The target is a dynein light chain from Selaginella moellendorffii.

Target sequence: MKLKSVDMPPAIQQHAVECAFQLLKNMDCKLNCKLIAWQLKKEFDKIHGPAWHCIVGTSFGSYVTHSVGGFIYFAVGKVSILLFRTAIEVVDKK

Starting binder sequence: GSYSTPMVFADDGEPQVEAVISDDAPAGVIFPVFLDDGSVIPEFKRASLEQAKKARKDLKKAAKDKSLSKKNRKAAKAMLKAIEKRIKELEAAQ

Backbone model:
């Protein structure tokens, strides 16, 4: 596991890393990257409150905005994981 | 709320990536994927015009930033082209 960039409390960082490790231990990312990203996002929405977003892959670039304390970018093996939080926006949809 | 907009570059292994972005997240500039073949999976539809203009400014700086690798400067230039196209679309929709 390699932590690449972070703005997140240590206990929450540990939760993200352990959850990703368990998912990747049980699933091949070549076949399951979307499911891994979805399960990470859903777990974080449930435990830490919405709204989380997750990118999982081996080669990508990203330019995102995130809430203070809601950003972690790390790797498990060759798989990179970007998990970040934004505020919920209440918008009058038309 | 305070926000931070880190640029993230991953370039390791096979080009596989998946993103799960919440539909109820506020508008933001998200470029979840650069694949090794140069394709981009855009999420620029979520950016407001103001967010897109800020991203353009940041990406222009990154494209010239000698502290970044040549590969990452090239990735920033590709993102810059995409955000300039999106800005034109947003301005035309006024």
């Amino acid at each position: 596991m390699k932590l690449k960039s972070v703005d997140m409390p240590p206990a929450i960082q540990q939760h993200a890393v352990e959850c990703a490790f368990q998912l990747l231990k049980n699933m091949d990312c070549k076949l399951n990257c979307k499911l891994i990203a979805w399960q990470l996002k859903k777990e974080f929405d449930k435990i830490h409150g919405p709204a989380w977003h997750c990118i999982v892959g081996t080669s990508f670039g990203s330019y995102v905005t995130h809430s203070v304390g809601g950003f972690i970018y790390f790797a498990v093996g060759k798989v990179s994981i970007l998990l970040f939080r934004t505020a919920i926006e209440v918008v009058d949809k038309k | 709320g305070s926000y931070s907009t880190p640029m993230v570059f991953a370039d390791d292994g096979e080009p596989q990536v998946e993103a799960v972005i919440s539909d109820d997240a506020p508008a933001g500039v998200i470029f979840p994927v650069f694949l090794d073949d140069g394709s981009v999976i855009p999420e620029f539809k979520r950016a407001s015009l103001e967010q897109a203009k800020k991203a353009r400014k940041d990406l222009k700086k990154a494209a010239k930033d000698k502290s970044l690798s040549k590969k990452n400067r090239k990735a920033a230039k590709a993102m810059l082209k995409a955000i300039e196209k999106r800005i034109k679309e947003l301005e035309a929709a006024q």

All structures and binding outcomes here come from computer prediction, not from measurement.

The first mutant carries A19H in the binder's second strand and M79I in its second helix. The starting design cannot be placed reliably on the target, so neither position has known contacts. Is this a predicted upgrade or downgrade? A downgrade. Its placement is also uncertain, leaving the cause unclear, and the starting design remains the parent.

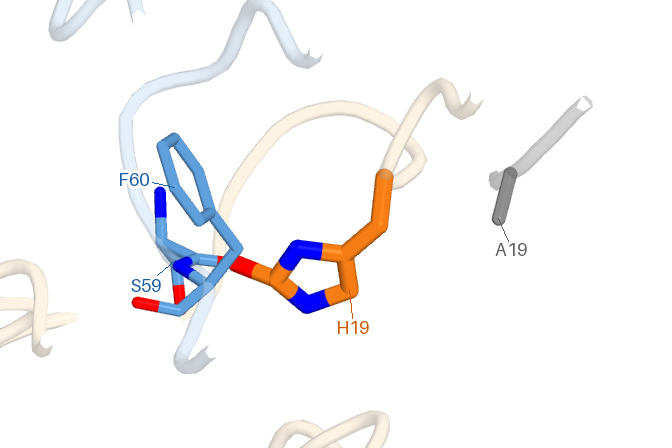
A19H near target S59 and F60, with the parent overlaid on the mutant's pose, the old side chain gray, the new one orange and target residues blue. In every panel, a dashed line is a polar contact in that particular model; the text counts only contacts that most of the models share.

V8F and A10V enlarge side chains in the binder's first strand and the following loop, again without known contacts. Does predicted binding rise? No, it stays about flat. There is still no dependable pose, and neither mutation is kept.

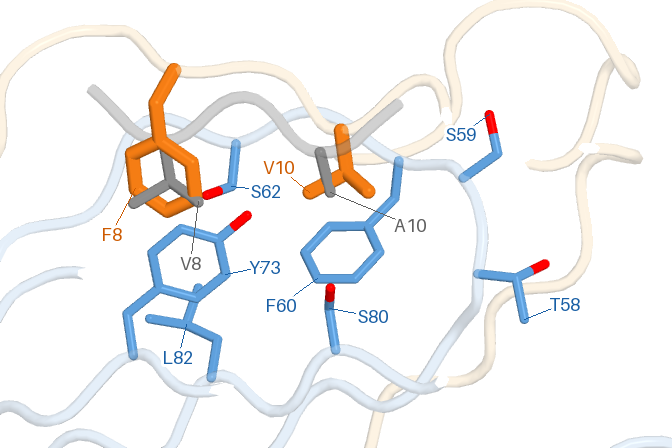
V8F and A10V near target F60, S62 and Y73.

T5D changes the first strand and A27G a loop, neither with established partners. Would they hurt the predicted grip? No, they improve it, and this mutant becomes the parent. D5 hydrogen-bonds to target Y63 and T65, while G27 makes no lasting contact. A carboxylate suits those hydroxyl groups, so D5 is the likelier contributor.

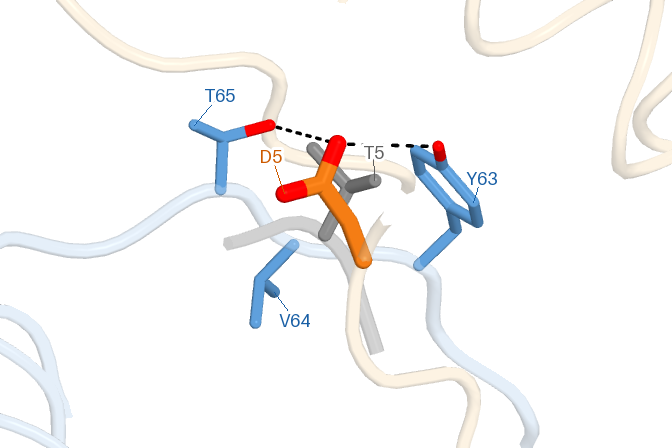
T5D beside target Y63, V64 and T65.

Next come S22N, V29S and F34L. S22 has a backbone hydrogen bond with target H53, while in the third strand V29 grazes target Y63 to T65 and F34 rests on target F60 and G61. Would the binder be predicted to hold more firmly? No, less firmly. The pose becomes unreliable again, perhaps because the third strand loses hydrophobic surface.

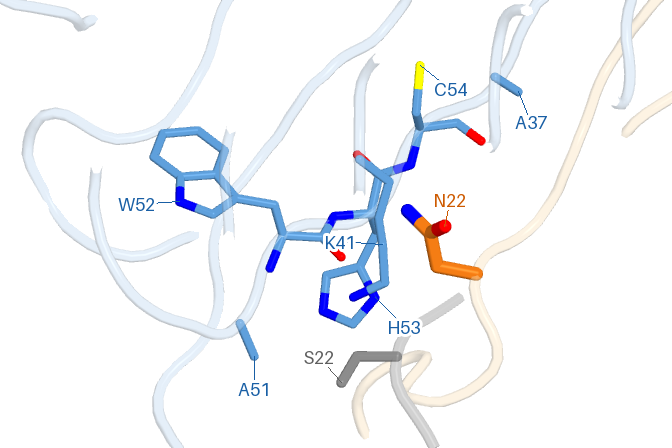
S22N near target K41, W52 and H53, with the mutant overlaid on the parent's pose.

P6N, V17P, P32L and F34Y arrive together. P6 lies against target V64, H66 and F71, V17 and F34 touch target F60, and P32 skims target G61 and S62. In what direction, if any, does predicted binding move? Upward, and all four are carried forward. N6 keeps the backbone bond to target V64 and adds a hydrogen bond to H66, while L32 settles against target I55 and F60. P17 and Y34 make only light contact. Removing prolines plausibly helps both strands, since proline has no backbone NH to offer.

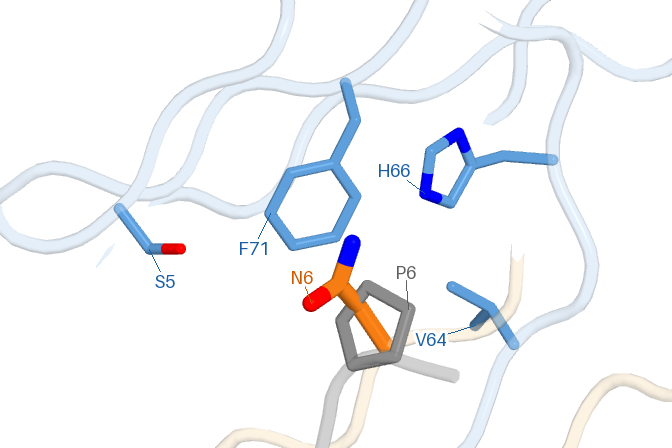
P6N beside target V64, H66 and F71.

D5T and L32P restore two original residues, replacing the aspartate bonded to target Y63 and T65 and the leucine against target I55 and F60. Is the grip predicted to tighten or loosen? It loosens, so the parent stays. T5 touches the same partners without hydrogen-bonding to them, and P32 moves to target Y63. Either loss could account for the decline.

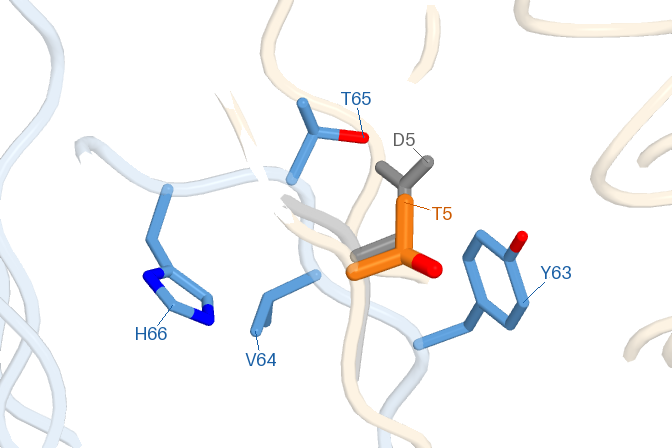
D5T beside target Y63 and T65.

Q16K changes a loop residue that brushes target T58, and V20A a second-strand residue loosely touching target K34, A37 and C54. Is this a predicted upgrade or downgrade? An upgrade, giving a new parent. K16 stays peripheral, but A20 nestles against target A37, W38 and K41 and pairs its backbone with C54. The smaller side chain may let the strand approach more closely, though its effect is not isolated.

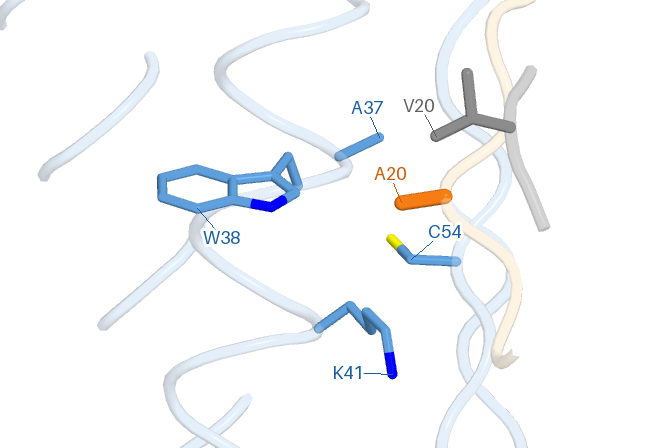
V20A near target A37, W38, K41 and C54, with the parent overlaid on the mutant's pose.

Consider V8L, F9L, E14R and E18D. V8 and F9 engage target S62, G61 and Y73, E14 bonds to target T58, and E18 lies along target C33 and K34 while pairing with V56. Does predicted binding rise? No, it falls sharply. L8 reaches target F71 and L82, but L9 and R14 keep only glancing contacts, and D18 shifts to target G57 and T58. Binder A10 also loses its bonds to target F60 and Y73, suggesting that the whole turn is displaced.

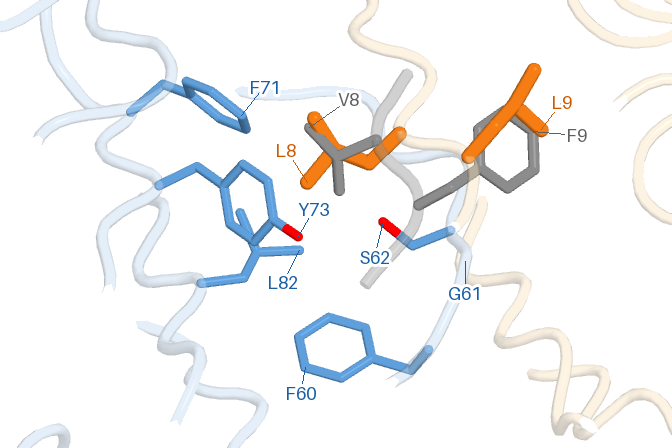
V8L and F9L near target G61, S62, F71 and Y73.

Another mutant combines A10L, E14V, L35Q and K71R. A10 sits against target T58 and F60, with backbone bonds to F60 and Y73. E14 bonds to target T58, and L35 and K71 graze target S59. Would the predicted grip suffer? Yes, badly. L10 still touches target F60 but loses the backbone bonds, V14 loses its bond, Q35 disengages and R71 stays marginal. Leucine may be too large for the alanine's place.

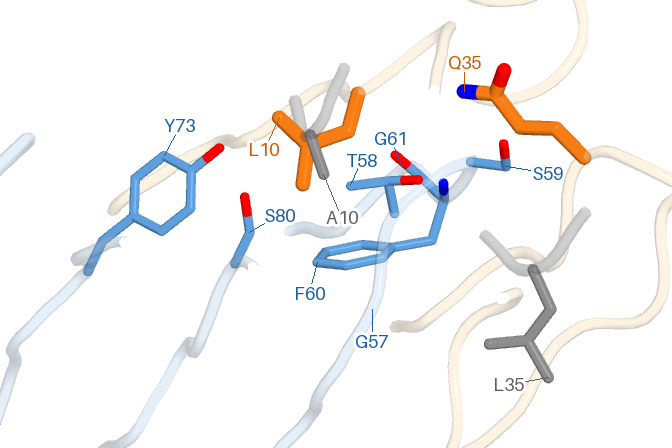
A10L and L35Q near target T58, S59, F60 and Y73.

V29L and Y34F look conservative. V29 contacts target T65 and T86, and Y34 pairs its backbone with target G61. Would the binder be predicted to hold more firmly? No, much less firmly. Both new residues make only faint contact, and binder I30 loses its backbone bonds to target T65. The third strand seems to slip, perhaps because leucine favors strands less than valine does.

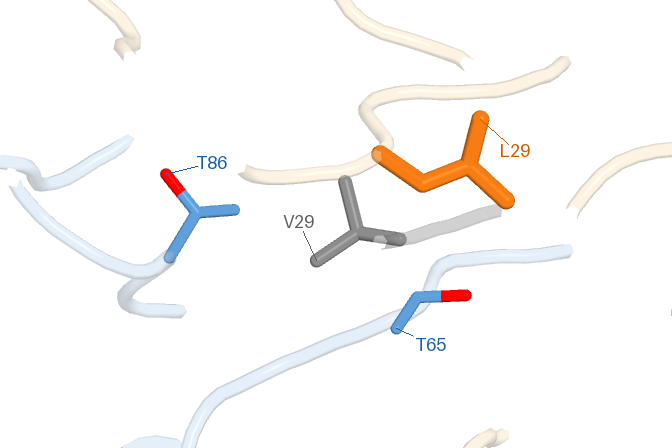
V29L beside target T65 and T86.

Now take Y3L, S4Y, P15Q and A20I. Y3 spans target T65 to S67, T86 and I88, and S4 pairs with target H66. P15 meets target C29, K30 and C33, and A20 occupies its site by target W38. Which way does predicted binding move? Downward. Q15 and I20 remain well engaged, but L3 loses contact and Y4 trades target H66 for S5. Binder S2 also lets go of target V68, so a loosened N-terminus is the likeliest cause.

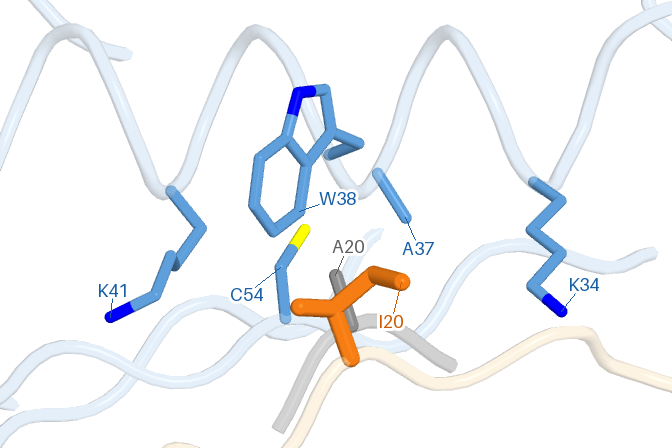
A20I beside target K34, A37, W38 and K41.

A20V, P26G and F31T alter the alanine paired with target C54, a loop proline against target T86 and A87, and a ring against target H53, V64 and F84. Does the predicted grip tighten or loosen? It loosens greatly. V20 loses the backbone pairing, G26 hardly reaches the target, and T31 retains only target F84. Valine again sits loosely at position 20, but lost aromatic surface and a more flexible loop could matter as much.

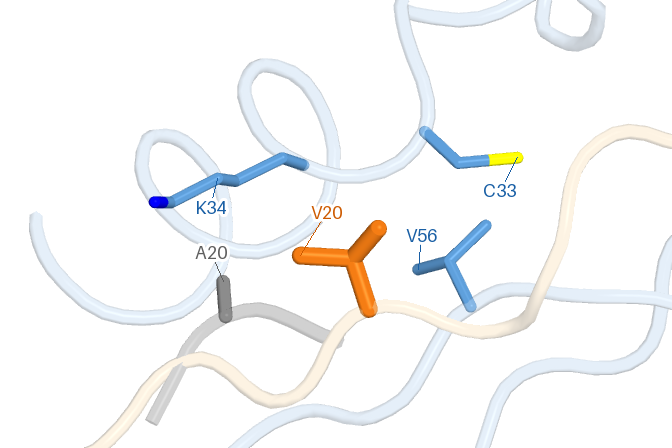
A20V near target C33, K34 and V56, with the parent overlaid on the mutant's pose.

N6L, A20P, V29A and D36S replace residues that respectively bond to target H66, pair with C54, touch T65 and T86, and rest on S59. Is this a predicted upgrade or downgrade? A downgrade. L6 stays in place without the bond to target H66, P20 and S36 disengage, and A29 only skims target T65. Proline's missing NH probably makes it a poor partner for the target's strand.

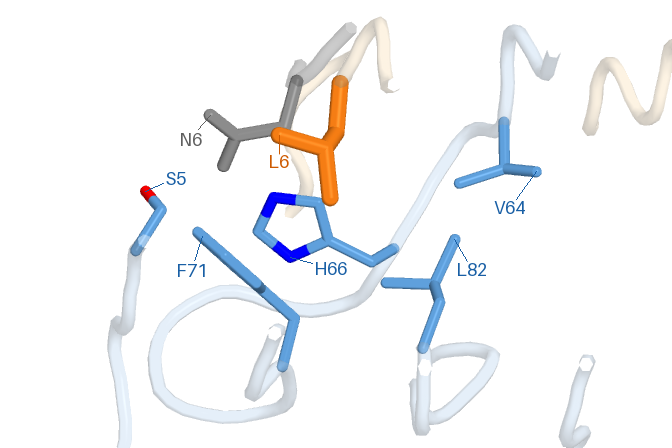
N6L beside target V64, H66 and F71.

E43L, D58N and K71R lie outside the binder's strands. E43 has no regular target contact, D58 in the first helix hydrogen-bonds to target Y63, and K71 in the second brushes target S59. Does predicted binding rise? Yes, and this mutant becomes the parent. N58 keeps the bond, L43 grazes target I55, R71 makes no lasting contact, and binder V29 now pairs with target T65. These contacts do not clearly explain the gain, though removing negative charge near binder D5 might help.

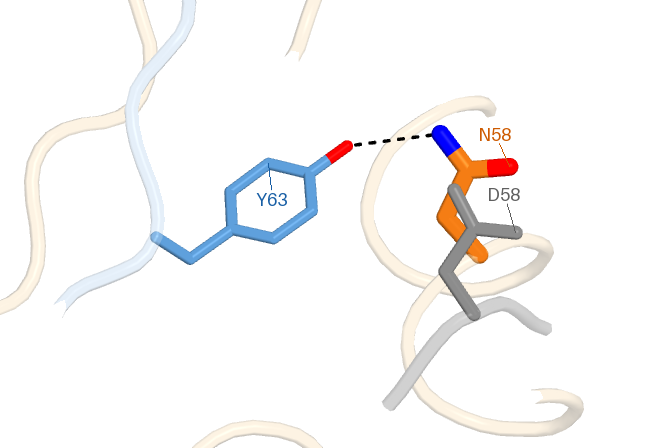
D58N beside target Y63.

A10N, I21M and V33I affect the alanine bonded to target F60 and Y73, an isoleucine against target H53, and a valine paired with target G61. Would they hurt the predicted grip? Yes, severely. The pose shifts, and although N10 finds hydrogen bonds to target T58 and S80, it loses Y73. M21 and I33 both move to target I55, and binder G13 and E14 release target T58. The new bonds apparently cannot offset the disrupted backbone contacts.

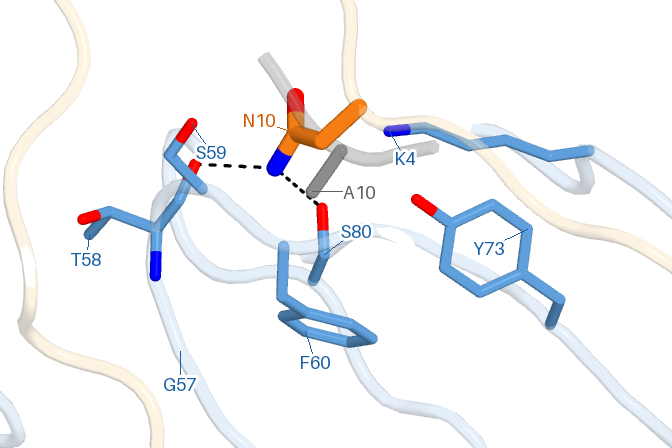
A10N near target T58, F60, Y73 and S80.

Y3F, G13N, P17N and A20S come next. Y3 hydrogen-bonds to the backbone of target T86, G13 bonds to target T58 and S59, P17 rests on target F60, and A20 pairs with target C54. Would the binder be predicted to hold more firmly? No, less firmly. F3 loses target T86 and I88, plausibly for want of a hydroxyl. N13 disengages, N17 only brushes target S59, and S20 pairs with target V56 instead, suggesting a slipped strand.

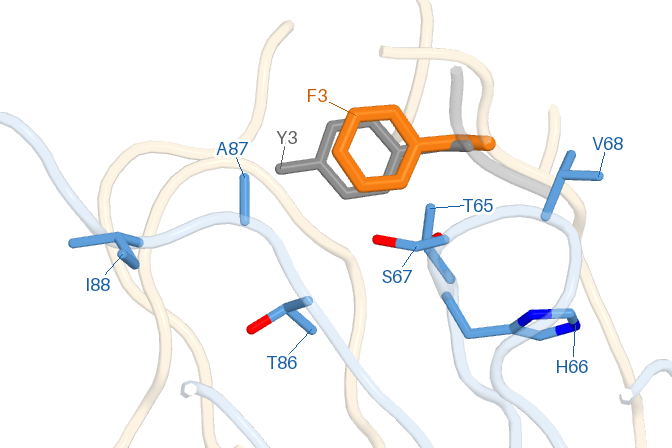
Y3F near target T65, H66, S67, T86 and I88.

K16Q changes a residue that skims target V56 to T58, and L59A shortens a first-helix leucine lying against target Y63. In what direction does predicted binding move? Steeply downward. Q16 is similarly peripheral, A59 no longer reaches the target, and binder L35 loses its pairing with target S59. Lost hydrophobic cover for target Y63 is a plausible cause, but K16Q cannot be excluded.

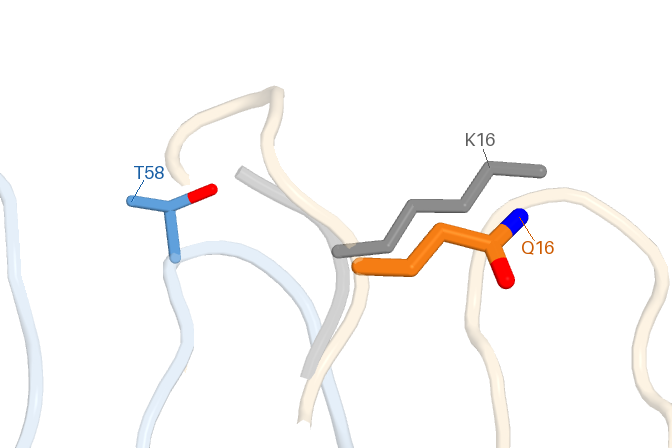
K16Q near target T58.

V8R and F31I change the first and third strands. V8 pairs with target S62 and touches Y73, while F31 has backbone bonds with target S62 and Y63. Does the predicted grip tighten or loosen? It loosens considerably, and the pose shifts. R8 loses contact, I31 moves to target V64 and F84, and binder S2 and Y3 lose partners. A long, charged arginine probably fits poorly beside the target's aromatic rings.

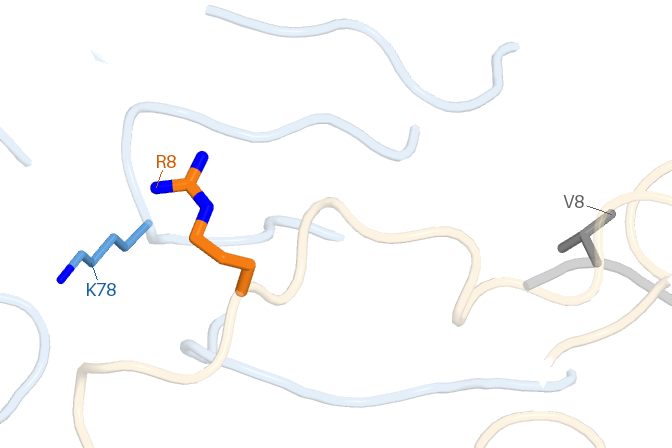
V8R near target K78, with the parent overlaid on the mutant's pose.

F9Q and L32F replace a ring lying over target G61 and a leucine against target I55 and F60. Is this a predicted upgrade or downgrade? A large downgrade. Both new residues make only slight contact, and binder A10 and G13 lose their backbone bonds to the target. Glutamine may cover the flat glycine surface poorly, and phenylalanine may be too bulky at position 32.

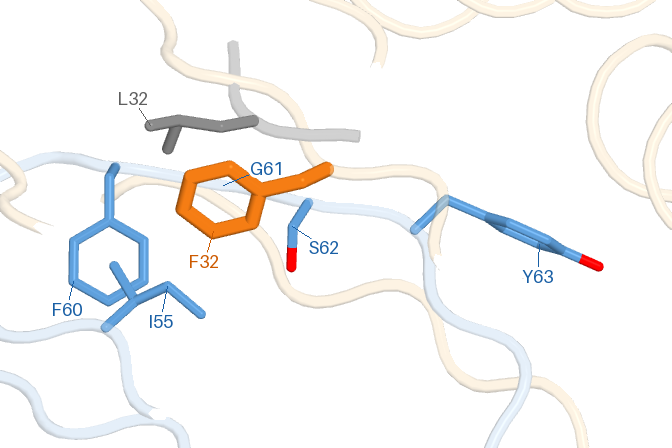
L32F near target I55, F60, S62 and Y63.

The best design overall is therefore the last parent, carrying T5D, P6N, Q16K, V17P, V20A, A27G, P32L, F34Y, E43L, D58N and K71R. It has a confidently modelled interface and is predicted to bind far better than the starting design.

Final binder sequence: GSYSDNMVFADDGEPKPEAAISDDAPGGVIFLVYLDDGSVIPLFKRASLEQAKKARKNLKKAAKDKSLSKRNRKAAKAMLKAIEKRIKELEAAQ

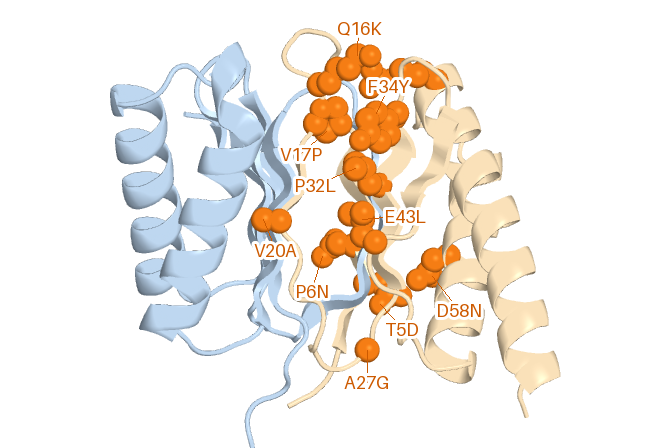
The final complex, with the target pale blue, the binder pale orange and side chains that differ from the start shown as orange spheres.

The predictions favor a binder that pairs backbone to backbone with the target's strands: binder residues 2 to 11 along target V68 to S59, residues 18 and 20 with target V56 and C54, and residues 29 to 35 along target T65 to S59. Because every mutant combines mutations, the side-chain preferences are inferences.

They point to tyrosine at binder position 3, reaching the backbone of target T86, and to hydrogen-bonding residues at 5 and 6 for target Y63, T65 and H66. Valine suits positions 8 and 29, an aromatic ring suits 9 and 31, and alanine suits 10 and 20. Leucine at 32 covers target I55 and F60, while N58 and L59 meet target Y63. The predictions disfavor proline at binder positions 6, 20 and 32, extra bulk at 10 and 20, charge at 8, and mutations that gain a side-chain contact at the cost of backbone pairing.